Side-chain requirements of a nanobody against a dihydroneopterin aldolase/epimerase domain protein

The target was a dihydroneopterin aldolase/epimerase domain-containing protein from an Alphaproteobacteria bacterium. Its site was largely helical, bordered by strands and loops, and rich in charged and polar side chains. The binder was a nanobody (VHH) of 115 residues.

Target sequence: MSESSPNSVERRNLISAHANTSMAVDFVTTFSGQISHSNGPEIATIKIDVRYVPDKLVMDMTPLPDYLMRLNDLAHYPLEKLAGVILEDLSNELVPRWLHVTAAIGDSANPICHSVSFEDRQPNWDNPTLLARLTSI

Starting nanobody: QVQLQESGGGLVQAGGSLRLSCAASGSISARYSMTWYRQAPGKQREWVATMYSLGFTEYASSVEGRFTLSRDNAKNTVYLQMNSLKPEDTAVYYCNLAQAGVDYWGQGTQVTVSS

The predicted pose of the binder on its target:
């Protein structure tokens, strides 16, 4: 019997959430994490930064390390694909009003830094005053 | 609620091809993914492939290079083109749509590959 590869449903099941009790207010939740990329003998760090405005659901942070561990299986992806997969996972499980995901690689020993950011939002939601006050990533 | 309808299964000889469809209807969010699974008799259900809303795909190693996903956004339908089929691919194929922490499943379509 062939072994199964890790799959998107298993990864998304590591994302849990609870009800947003402050649905009348737009607020921004931010979290950061990192995963390791092995490129031959070198190990590089990919930094993941996420911001979102909850709708009905707020992410539980306790299982987040397990989700990040599972993302290591995808650490060989082009950075654009990795960031897009994270965006899709969070969008599907949280259905936020607004979501922003950044994946970045590079350190002080490397002359090249590379980052990719995706943004998505619900079609009928806008809050330019809130978004204007966010720091740049 | 979301309803999923799989179609396109059948009997085919080894080395042949089939194209499966998964059509979604109902209250579908702006962002979702569709995933194909399969279950052979007496086996656990196994992941086959995922199509993300942005067009990224993932495949199980057992099918990569032989199976190809595509999507028609106007019809909310994802297709699984299965080439170079092997008897080991014999299974009921199910599609899954996940949104807002809820998984929806179709009824399945039988694929039988004769040696």
């Amino acid at each position: 019997m062939s072994e199964s590869s890790p799959n998107s449903v298993e990864r998304r099941n590591l994302i849990s959430a609870h009800a947003n009790t402050s649905m009348a207010v737009d607020f921004v939740t931010t979290f950061s994490g990192q995963i390791s990329h092995s490129n031959g003998p070198e190990i590089a760090t990919i930094k993941i930064d996420v911001r979102y405005v909850p709708d009905k659901l707020v992410m539980d942070m306790t299982p987040l390390p397990d989700y990040l561990m599972r993302l290591n299986d995808l650490a060989h992806y082009p950075l654009e694909k990795l960031a897009g997969v994270i965006l899709e996972d969070l969008s599907n499980e949280l259905v936020p009003r607004w979501l922003h995901v950044t994946a970045a690689i590079g350190d002080s020993a490397n002359p090249i830094c590379h980052s990719v950011s995706f943004e998505d939002r619900q079609p009928n939601w806008d809050n330019p005053t809130l978004l204007a006050r966010l720091t740049s990533i | 609620q979301v309803q999923l309808q799989e179609s396109g299964g059948g009997l085919v000889q080894a080395g042949g091809s089939l194209r499966l469809s998964c059509a979604a209807s109902g209250s579908i969010s702006a962002r979702y993914s569709m995933t194909w699974y399969r279950q052979a008799p007496g086996k656990q259900r196994e992941w086959v492939a995922t199509m993300y809303s942005l067009g990224f795909t993932e495949y199980a190693s057992s099918v990569e290079g032989r199976f190809t996903l595509s999507r028609d956004n106007a019809k909310n339908t994802v297709y699984l083109q299965m080439n170079s089929l092997k008897p080991e691919d014999t299974a009921v194929y199910y599609c899954n749509l996940a949104q807002a922490g809820v998984d929806y499943w179709g009824q399945g379509t039988q694929v039988t590959v004769s040696s």

Every structure and effect described here came from a computational prediction of the interface, and none was measured. Residues were numbered sequentially along each chain, without an antibody numbering scheme.

In the starting model, the binder's CDR2 lay against the target helix bearing Lys81, Gly84, Val85 and Glu88. CDR1 and CDR3 hydrogen-bonded to target Asn92, while the framework rested on target Asn7 and Val9. Binder Arg31 and Glu58 formed salt bridges with target Asp120 and Arg11, respectively.

(1) As a result of Leu54Gly, predicted affinity fell far below that of the starting design. Leu54, in CDR2, had only grazed target Gly84, Leu87 and Glu88, yet the mutant could not be placed reliably. Glycine removes a hydrophobic side chain and frees the backbone, either of which may have unsettled this loop.

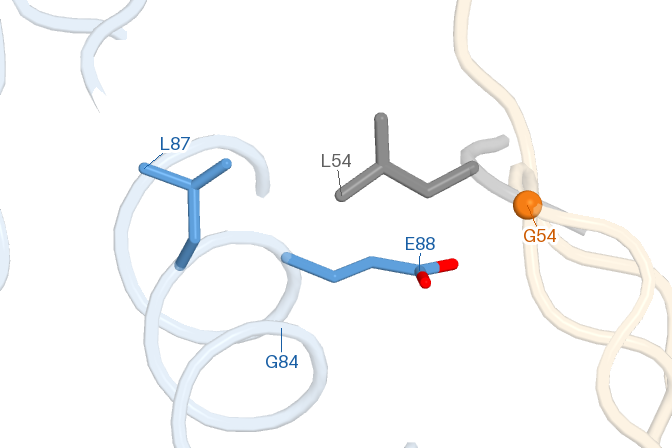
Leu54Gly, with the old side chain in gray, the new residue in orange and target Gly84, Leu87 and Glu88 in blue. Here and below, any dashes link polar atoms that lie close in one sampled model; the text follows the consensus of the predictions, so the two can differ.

(2) The modelled grip of the Ser33Arg/Tyr52Thr/Leu54Gly mutant was much looser than that of the starting design. Binder Ser33 had hydrogen-bonded to target Asn92, and binder Tyr52 had lain against target Ser8, Val85 and Glu88 while bonding to Arg11. No dependable pose emerged. Since Leu54Gly was damaging alone, the other edits could not be judged.

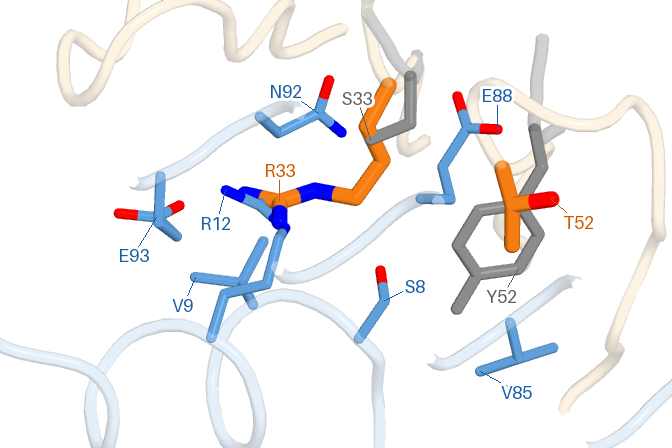
Tyr52Thr and Ser33Arg, laid onto the earlier pose, near target Ser8, Val85, Glu88 and Asn92.

(3) The computed interface of Leu54Gly/Ala98Trp/Ala100Gly rated far worse than that of the starting design. In CDR3, Ala98 had brushed target Arg12, Asn92 and Glu93, and Ala100 had shared a backbone hydrogen bond with target Asn92. The mutant's placement was uncertain, and Leu54Gly could again have accounted for the loss.

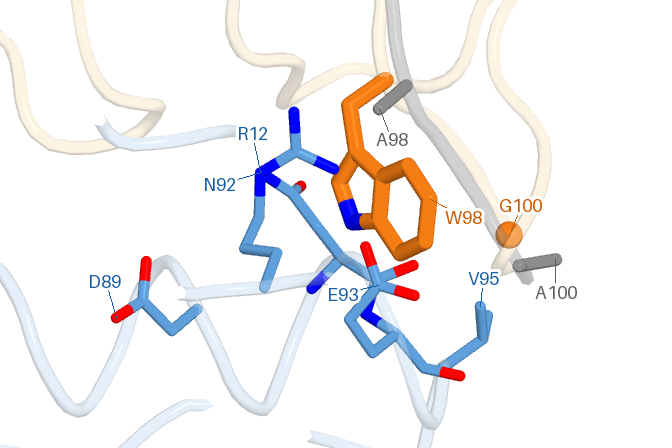
Ala98Trp and Ala100Gly, laid onto the earlier pose, near target Arg12, Asn92 and Glu93.

(4) Tyr32Leu/Tyr52Ser/Phe56His, spanning CDR1 and CDR2, was predicted to weaken binding greatly. Binder Tyr32 had made only light contact with target Glu88 and Asn92, but the rings of Tyr52 and Phe56 had covered the target helix from Lys81 to Glu88. Smaller, more polar replacements plausibly sacrificed that cover, although no trustworthy pose was available to confirm this.

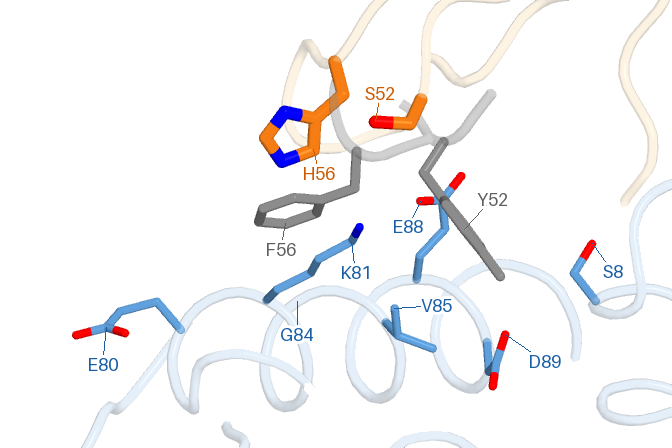
Tyr52Ser and Phe56His beside target Lys81, Gly84, Val85 and Glu88.

(5) Introducing Arg31Lys/Leu54Gly/Ala98Trp sharply decreased predicted affinity, leaving the starting nanobody as the best design so far. Binder Arg31 had rested against target Glu88 and paired with Asp120. Lysine kept the charge, but the complex was poorly defined, and the presence of Leu54Gly obscured whether lysine or tryptophan was tolerated.

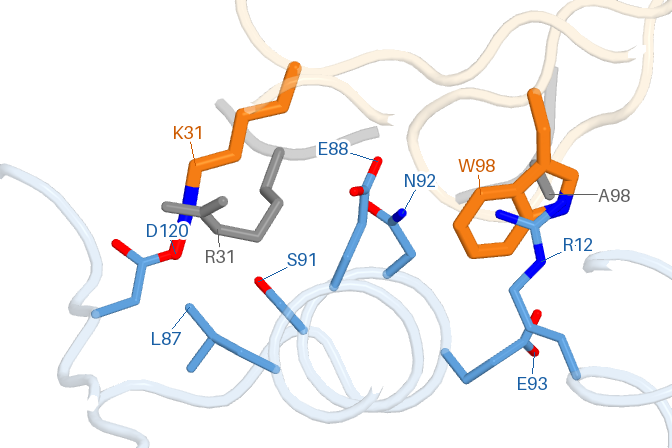
Arg31Lys and Ala98Trp with target Arg12, Glu88, Glu93 and Asp120.

(6) As a result of Ser29Ala/Tyr52Phe/Ala98Arg, predicted affinity increased, and this mutant became the best design so far. Where alanine had scarcely reached, binder Arg98 formed a salt bridge with target Glu93 and a hydrogen bond to Asn13. Binder Phe52, lacking the hydroxyl, lost target Arg11 and Ser8 but stayed against Val85 and Glu88. Position 29 made no lasting contact in either form. CDR1 also rearranged its contacts, with Tyr32 settling against target Asn92. The new charge pair was a plausible source of the gain, though the edits were not separated here.

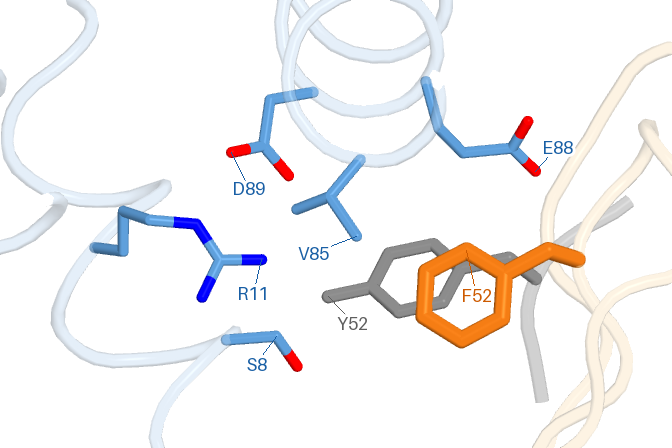
Tyr52Phe among target Ser8, Arg11, Val85 and Glu88.

(7) The modelled grip of the Ser33Ala/Phe52Tyr/Leu54Gly mutant loosened greatly relative to mutant 6, and no reliable pose was found. Binder Ser33 had hydrogen-bonded through its hydroxyl to target Arg12 and Glu88, which alanine cannot do, and binder Leu54 had been nestled against target Gly84 and Phe118. Either loss may have contributed.

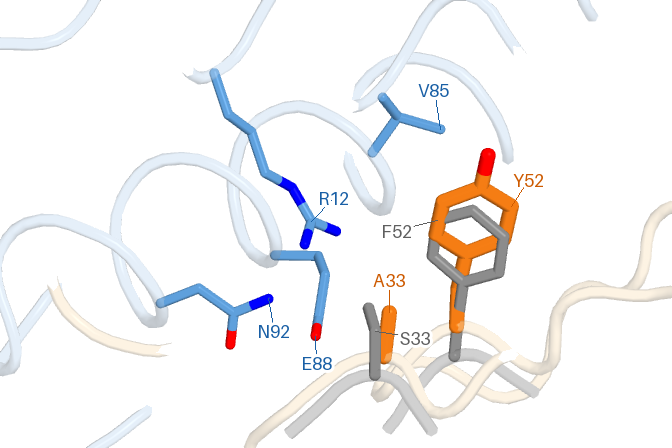
Ser33Ala and Phe52Tyr near target Arg12, Val85, Glu88 and Asn92.

(8) The computed interface of Arg31Gln rated far worse than that of the best design so far. Binder Arg31 had formed a salt bridge with target Asp120, leaned on Pro123 and bonded through its backbone to Asn92. Glutamine merely lay against Asp120, and binder Tyr32 and Ser33 also lost contacts with target Asn92. This single edit suggested that the charge pair helped to hold CDR1 in place.

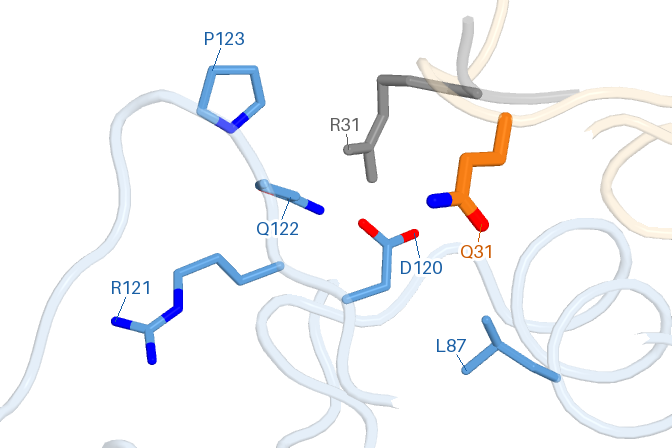
Arg31Gln beside target Asp120, Arg121 and Pro123.

(9) Arg31Phe, in CDR1, was predicted to weaken binding severely compared with mutant 6. The mutant had no well-defined position on the target. A phenyl ring offers bulk without charge or hydrogen-bond donors, so it presumably could not replace arginine opposite target Asp120.

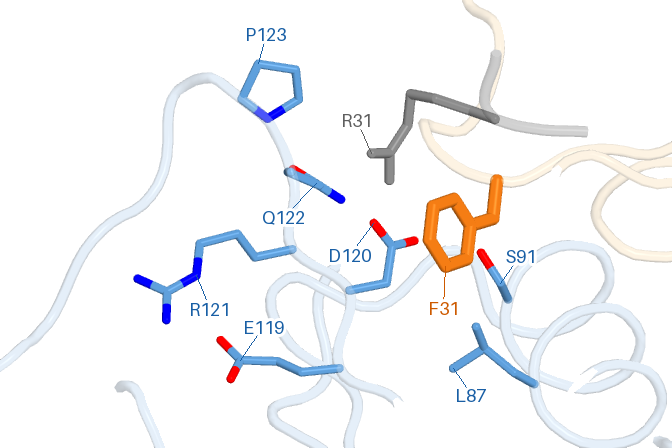
Arg31Phe with target Leu87, Asp120 and Pro123.

(10) Introducing Tyr32Trp/Arg98Lys/Ala100Leu into mutant 6 greatly decreased its predicted affinity, and the pose shifted. Binder Lys98 kept the salt bridge to target Glu93, but Trp32 lost the tyrosine's packing against target Asn92. Binder Leu100 gave up the backbone bond to that residue and only skimmed target Val95. The two bulkier side chains may have displaced the loops; keeping the charge at position 98 was evidently not enough.

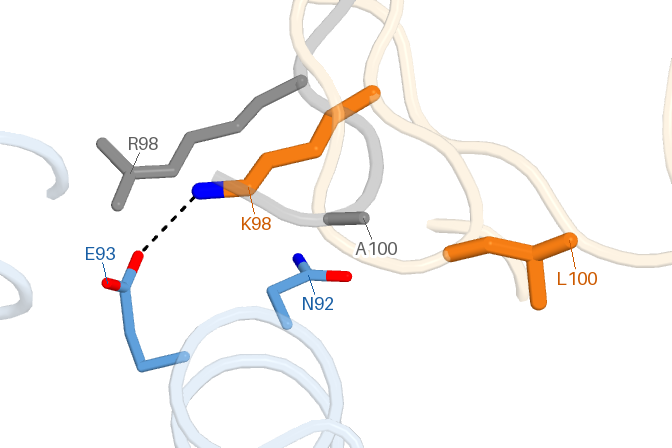
Arg98Lys and Ala100Leu near target Asn92 and Glu93, with the earlier binder laid onto the mutant's pose.

(11) As a result of Ala100Gly, predicted affinity rose above that of mutant 6, and the edit was carried forward. Glycine kept the backbone hydrogen bond to target Asn92, so the local contacts did not explain the gain. Elsewhere, binder Tyr37, Trp47 and Thr50 gained contacts with target Val9, Asn7 and Ser8, respectively, while contacts with target Ser5, Pro6 and Tyr77 were lost. A smaller, more flexible residue may have let the nanobody seat more comfortably. This edit had also been present in mutant 3, where the accompanying edits apparently masked any benefit.

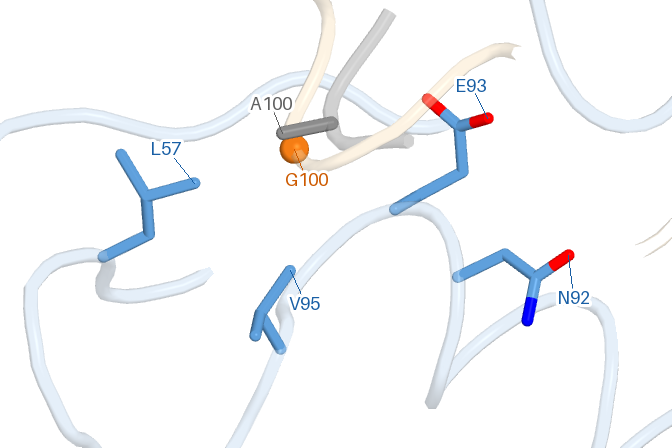
Ala100Gly beside target Leu57, Asn92, Glu93 and Val95.

(12) The modelled grip of the Thr35Val/Leu54Tyr/Arg98Val mutant was far looser than that of mutant 11, and its pose was uncertain. Binder Thr35 had hardly touched target Val9, whereas Arg98 had supplied a salt bridge to target Glu93 that valine cannot form. Tyrosine may also have been too bulky for the place leucine had occupied against target Gly84.

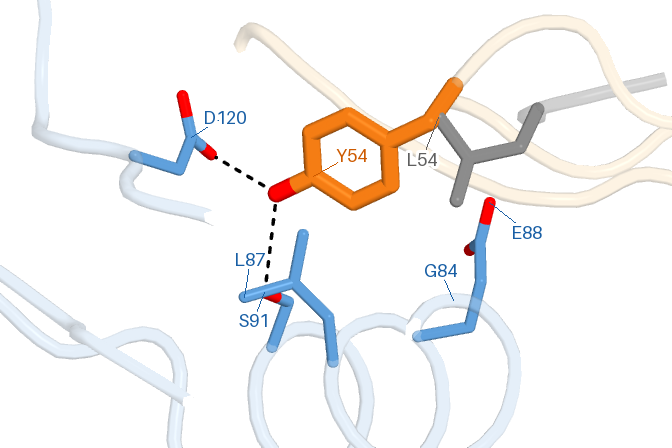
Leu54Tyr near target Gly84, Leu87 and Glu88.

(13) The computed interface of Ser33Ala/Phe52Tyr/Arg98Trp rated far below that of the best design so far. Binder Ala33 lost the serine's hydrogen bonds to target Arg12, Glu88 and Asn92. Binder Trp98 lay against target Arg12 and Glu93, hydrogen-bonding to the latter without pairing its charge. These losses seemingly outweighed a restored bond from binder Tyr52 to target Arg11 and a new salt bridge from binder Asp103 to target Arg12.

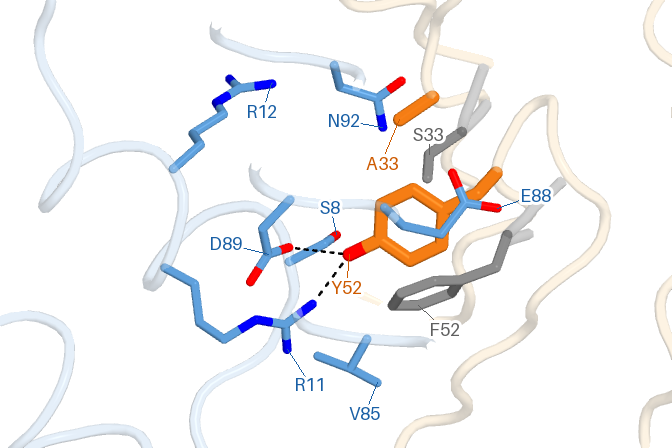
Phe52Tyr and Ser33Ala among target Arg11, Arg12, Glu88 and Asn92.

(14) Met34Ile/Leu54Met/Gly101Arg, with one edit in each CDR, was predicted to strengthen binding and replaced mutant 11 as the best design so far. Binder Met54 kept the leucine's contacts with target Gly84 and Glu88 and also reached Phe118, as suits a flexible hydrophobic chain. Whereas Gly101 had only brushed target Glu93, Arg101 hydrogen-bonded to the backbone of target Ala17 and lay against Leu57. Binder position 34 had no persistent contact before or after. The wider footprint probably helped, but no single edit could be credited.

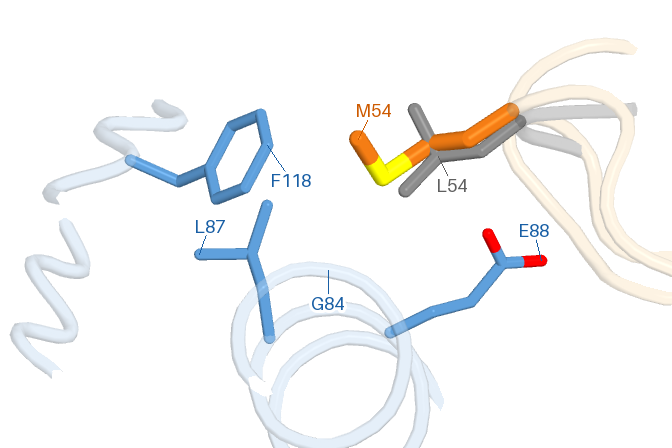
Leu54Met with target Gly84, Leu87, Glu88 and Phe118.

(15) Introducing Arg31His/Phe52Arg/Phe56Asp into mutant 14 decreased its predicted affinity steeply. Binder His31 lost the salt bridge to target Asp120. Binder Arg52 no longer covered target Val85 and brought a positive charge close to target Arg11. Binder Asp56 barely reached target Lys81 despite their opposite charges, whereas phenylalanine had packed against both Lys81 and Gly84. Each change could have contributed.

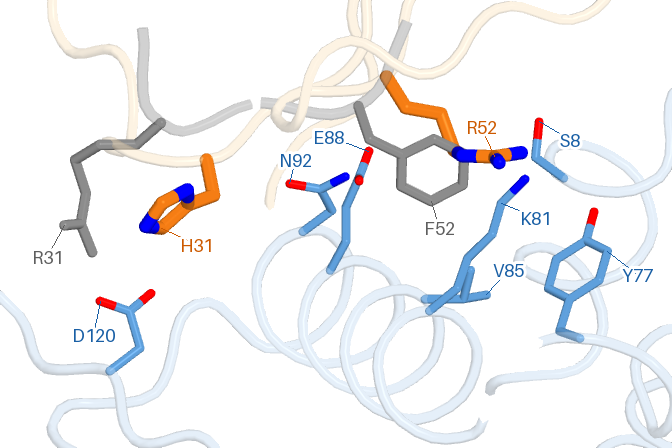
Phe52Arg and Arg31His near target Val85, Glu88, Asn92 and Asp120.

(16) As a result of Arg98Asn, predicted affinity dropped far below that of mutant 14. The shorter, neutral asparagine exchanged the salt bridge with target Glu93 for hydrogen bonds and packing with target Arg12. Binder Ser33 lost its own bond to Arg12, and binder Arg31 and Tyr32 also shed contacts. This isolated edit supported the inference that the charge pair mattered more than the polar contacts replacing it.

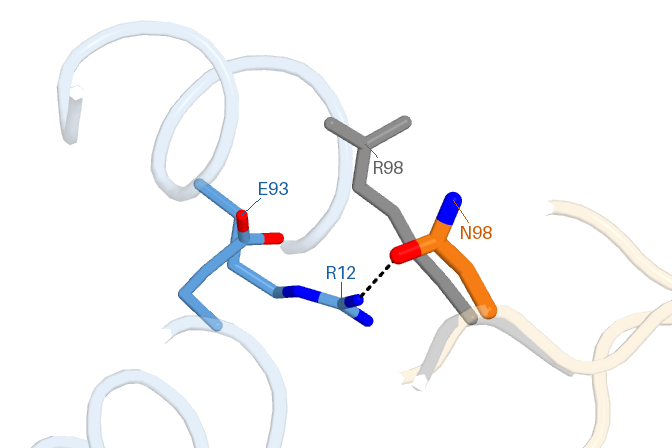
Arg98Asn beside target Arg12 and Glu93.

The best design overall was mutant 14, which carried Ser29Ala/Met34Ile/Tyr52Phe/Leu54Met/Ala98Arg/Ala100Gly/Gly101Arg. Its interface was modelled with confidence, and it was predicted to bind far better than the starting nanobody.

Final nanobody: QVQLQESGGGLVQAGGSLRLSCAASGSIAARYSITWYRQAPGKQREWVATMFSMGFTEYASSVEGRFTLSRDNAKNTVYLQMNSLKPEDTAVYYCNLRQGRVDYWGQGTQVTVSS

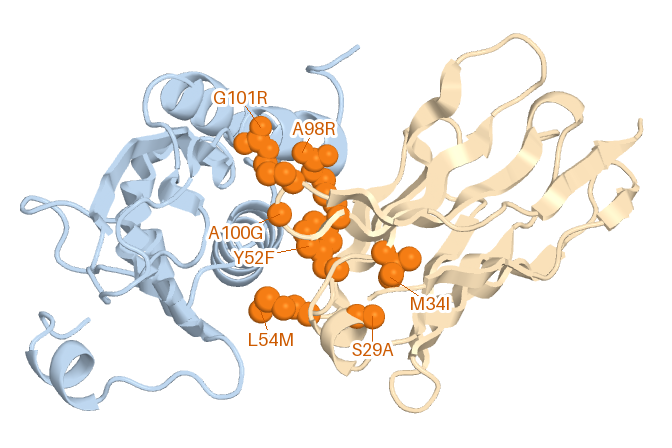
The whole final complex, with the target in pale blue, the binder in pale orange and side chains that differ from the start as orange spheres.

Taken together, the predictions favored a binder that paired arginines at positions 31 and 98 with target Asp120 and Glu93, a preference supported by single edits at both positions. Along the target helix they favored hydrophobic CDR2 side chains: aromatic rings at 52 and 56, and leucine or methionine at 54. Glycine at 100, bonded through its backbone to target Asn92, was preferred to alanine. The best design also used Ser33 to bond with target Arg12, Glu88 and Asn92, Tyr32 to pack against target Asn92, and Arg101 to reach target Ala17 and Leu57, although these positions, like 52 and 56, were changed only in combination.

The predictions most clearly disfavored glycine at 54 and neutral replacements for Arg31 or Arg98. More tentatively, they argued against small polar or charged residues in place of the CDR2 rings, removal of the Ser33 hydroxyl, and added bulk at binder positions 32 and 100.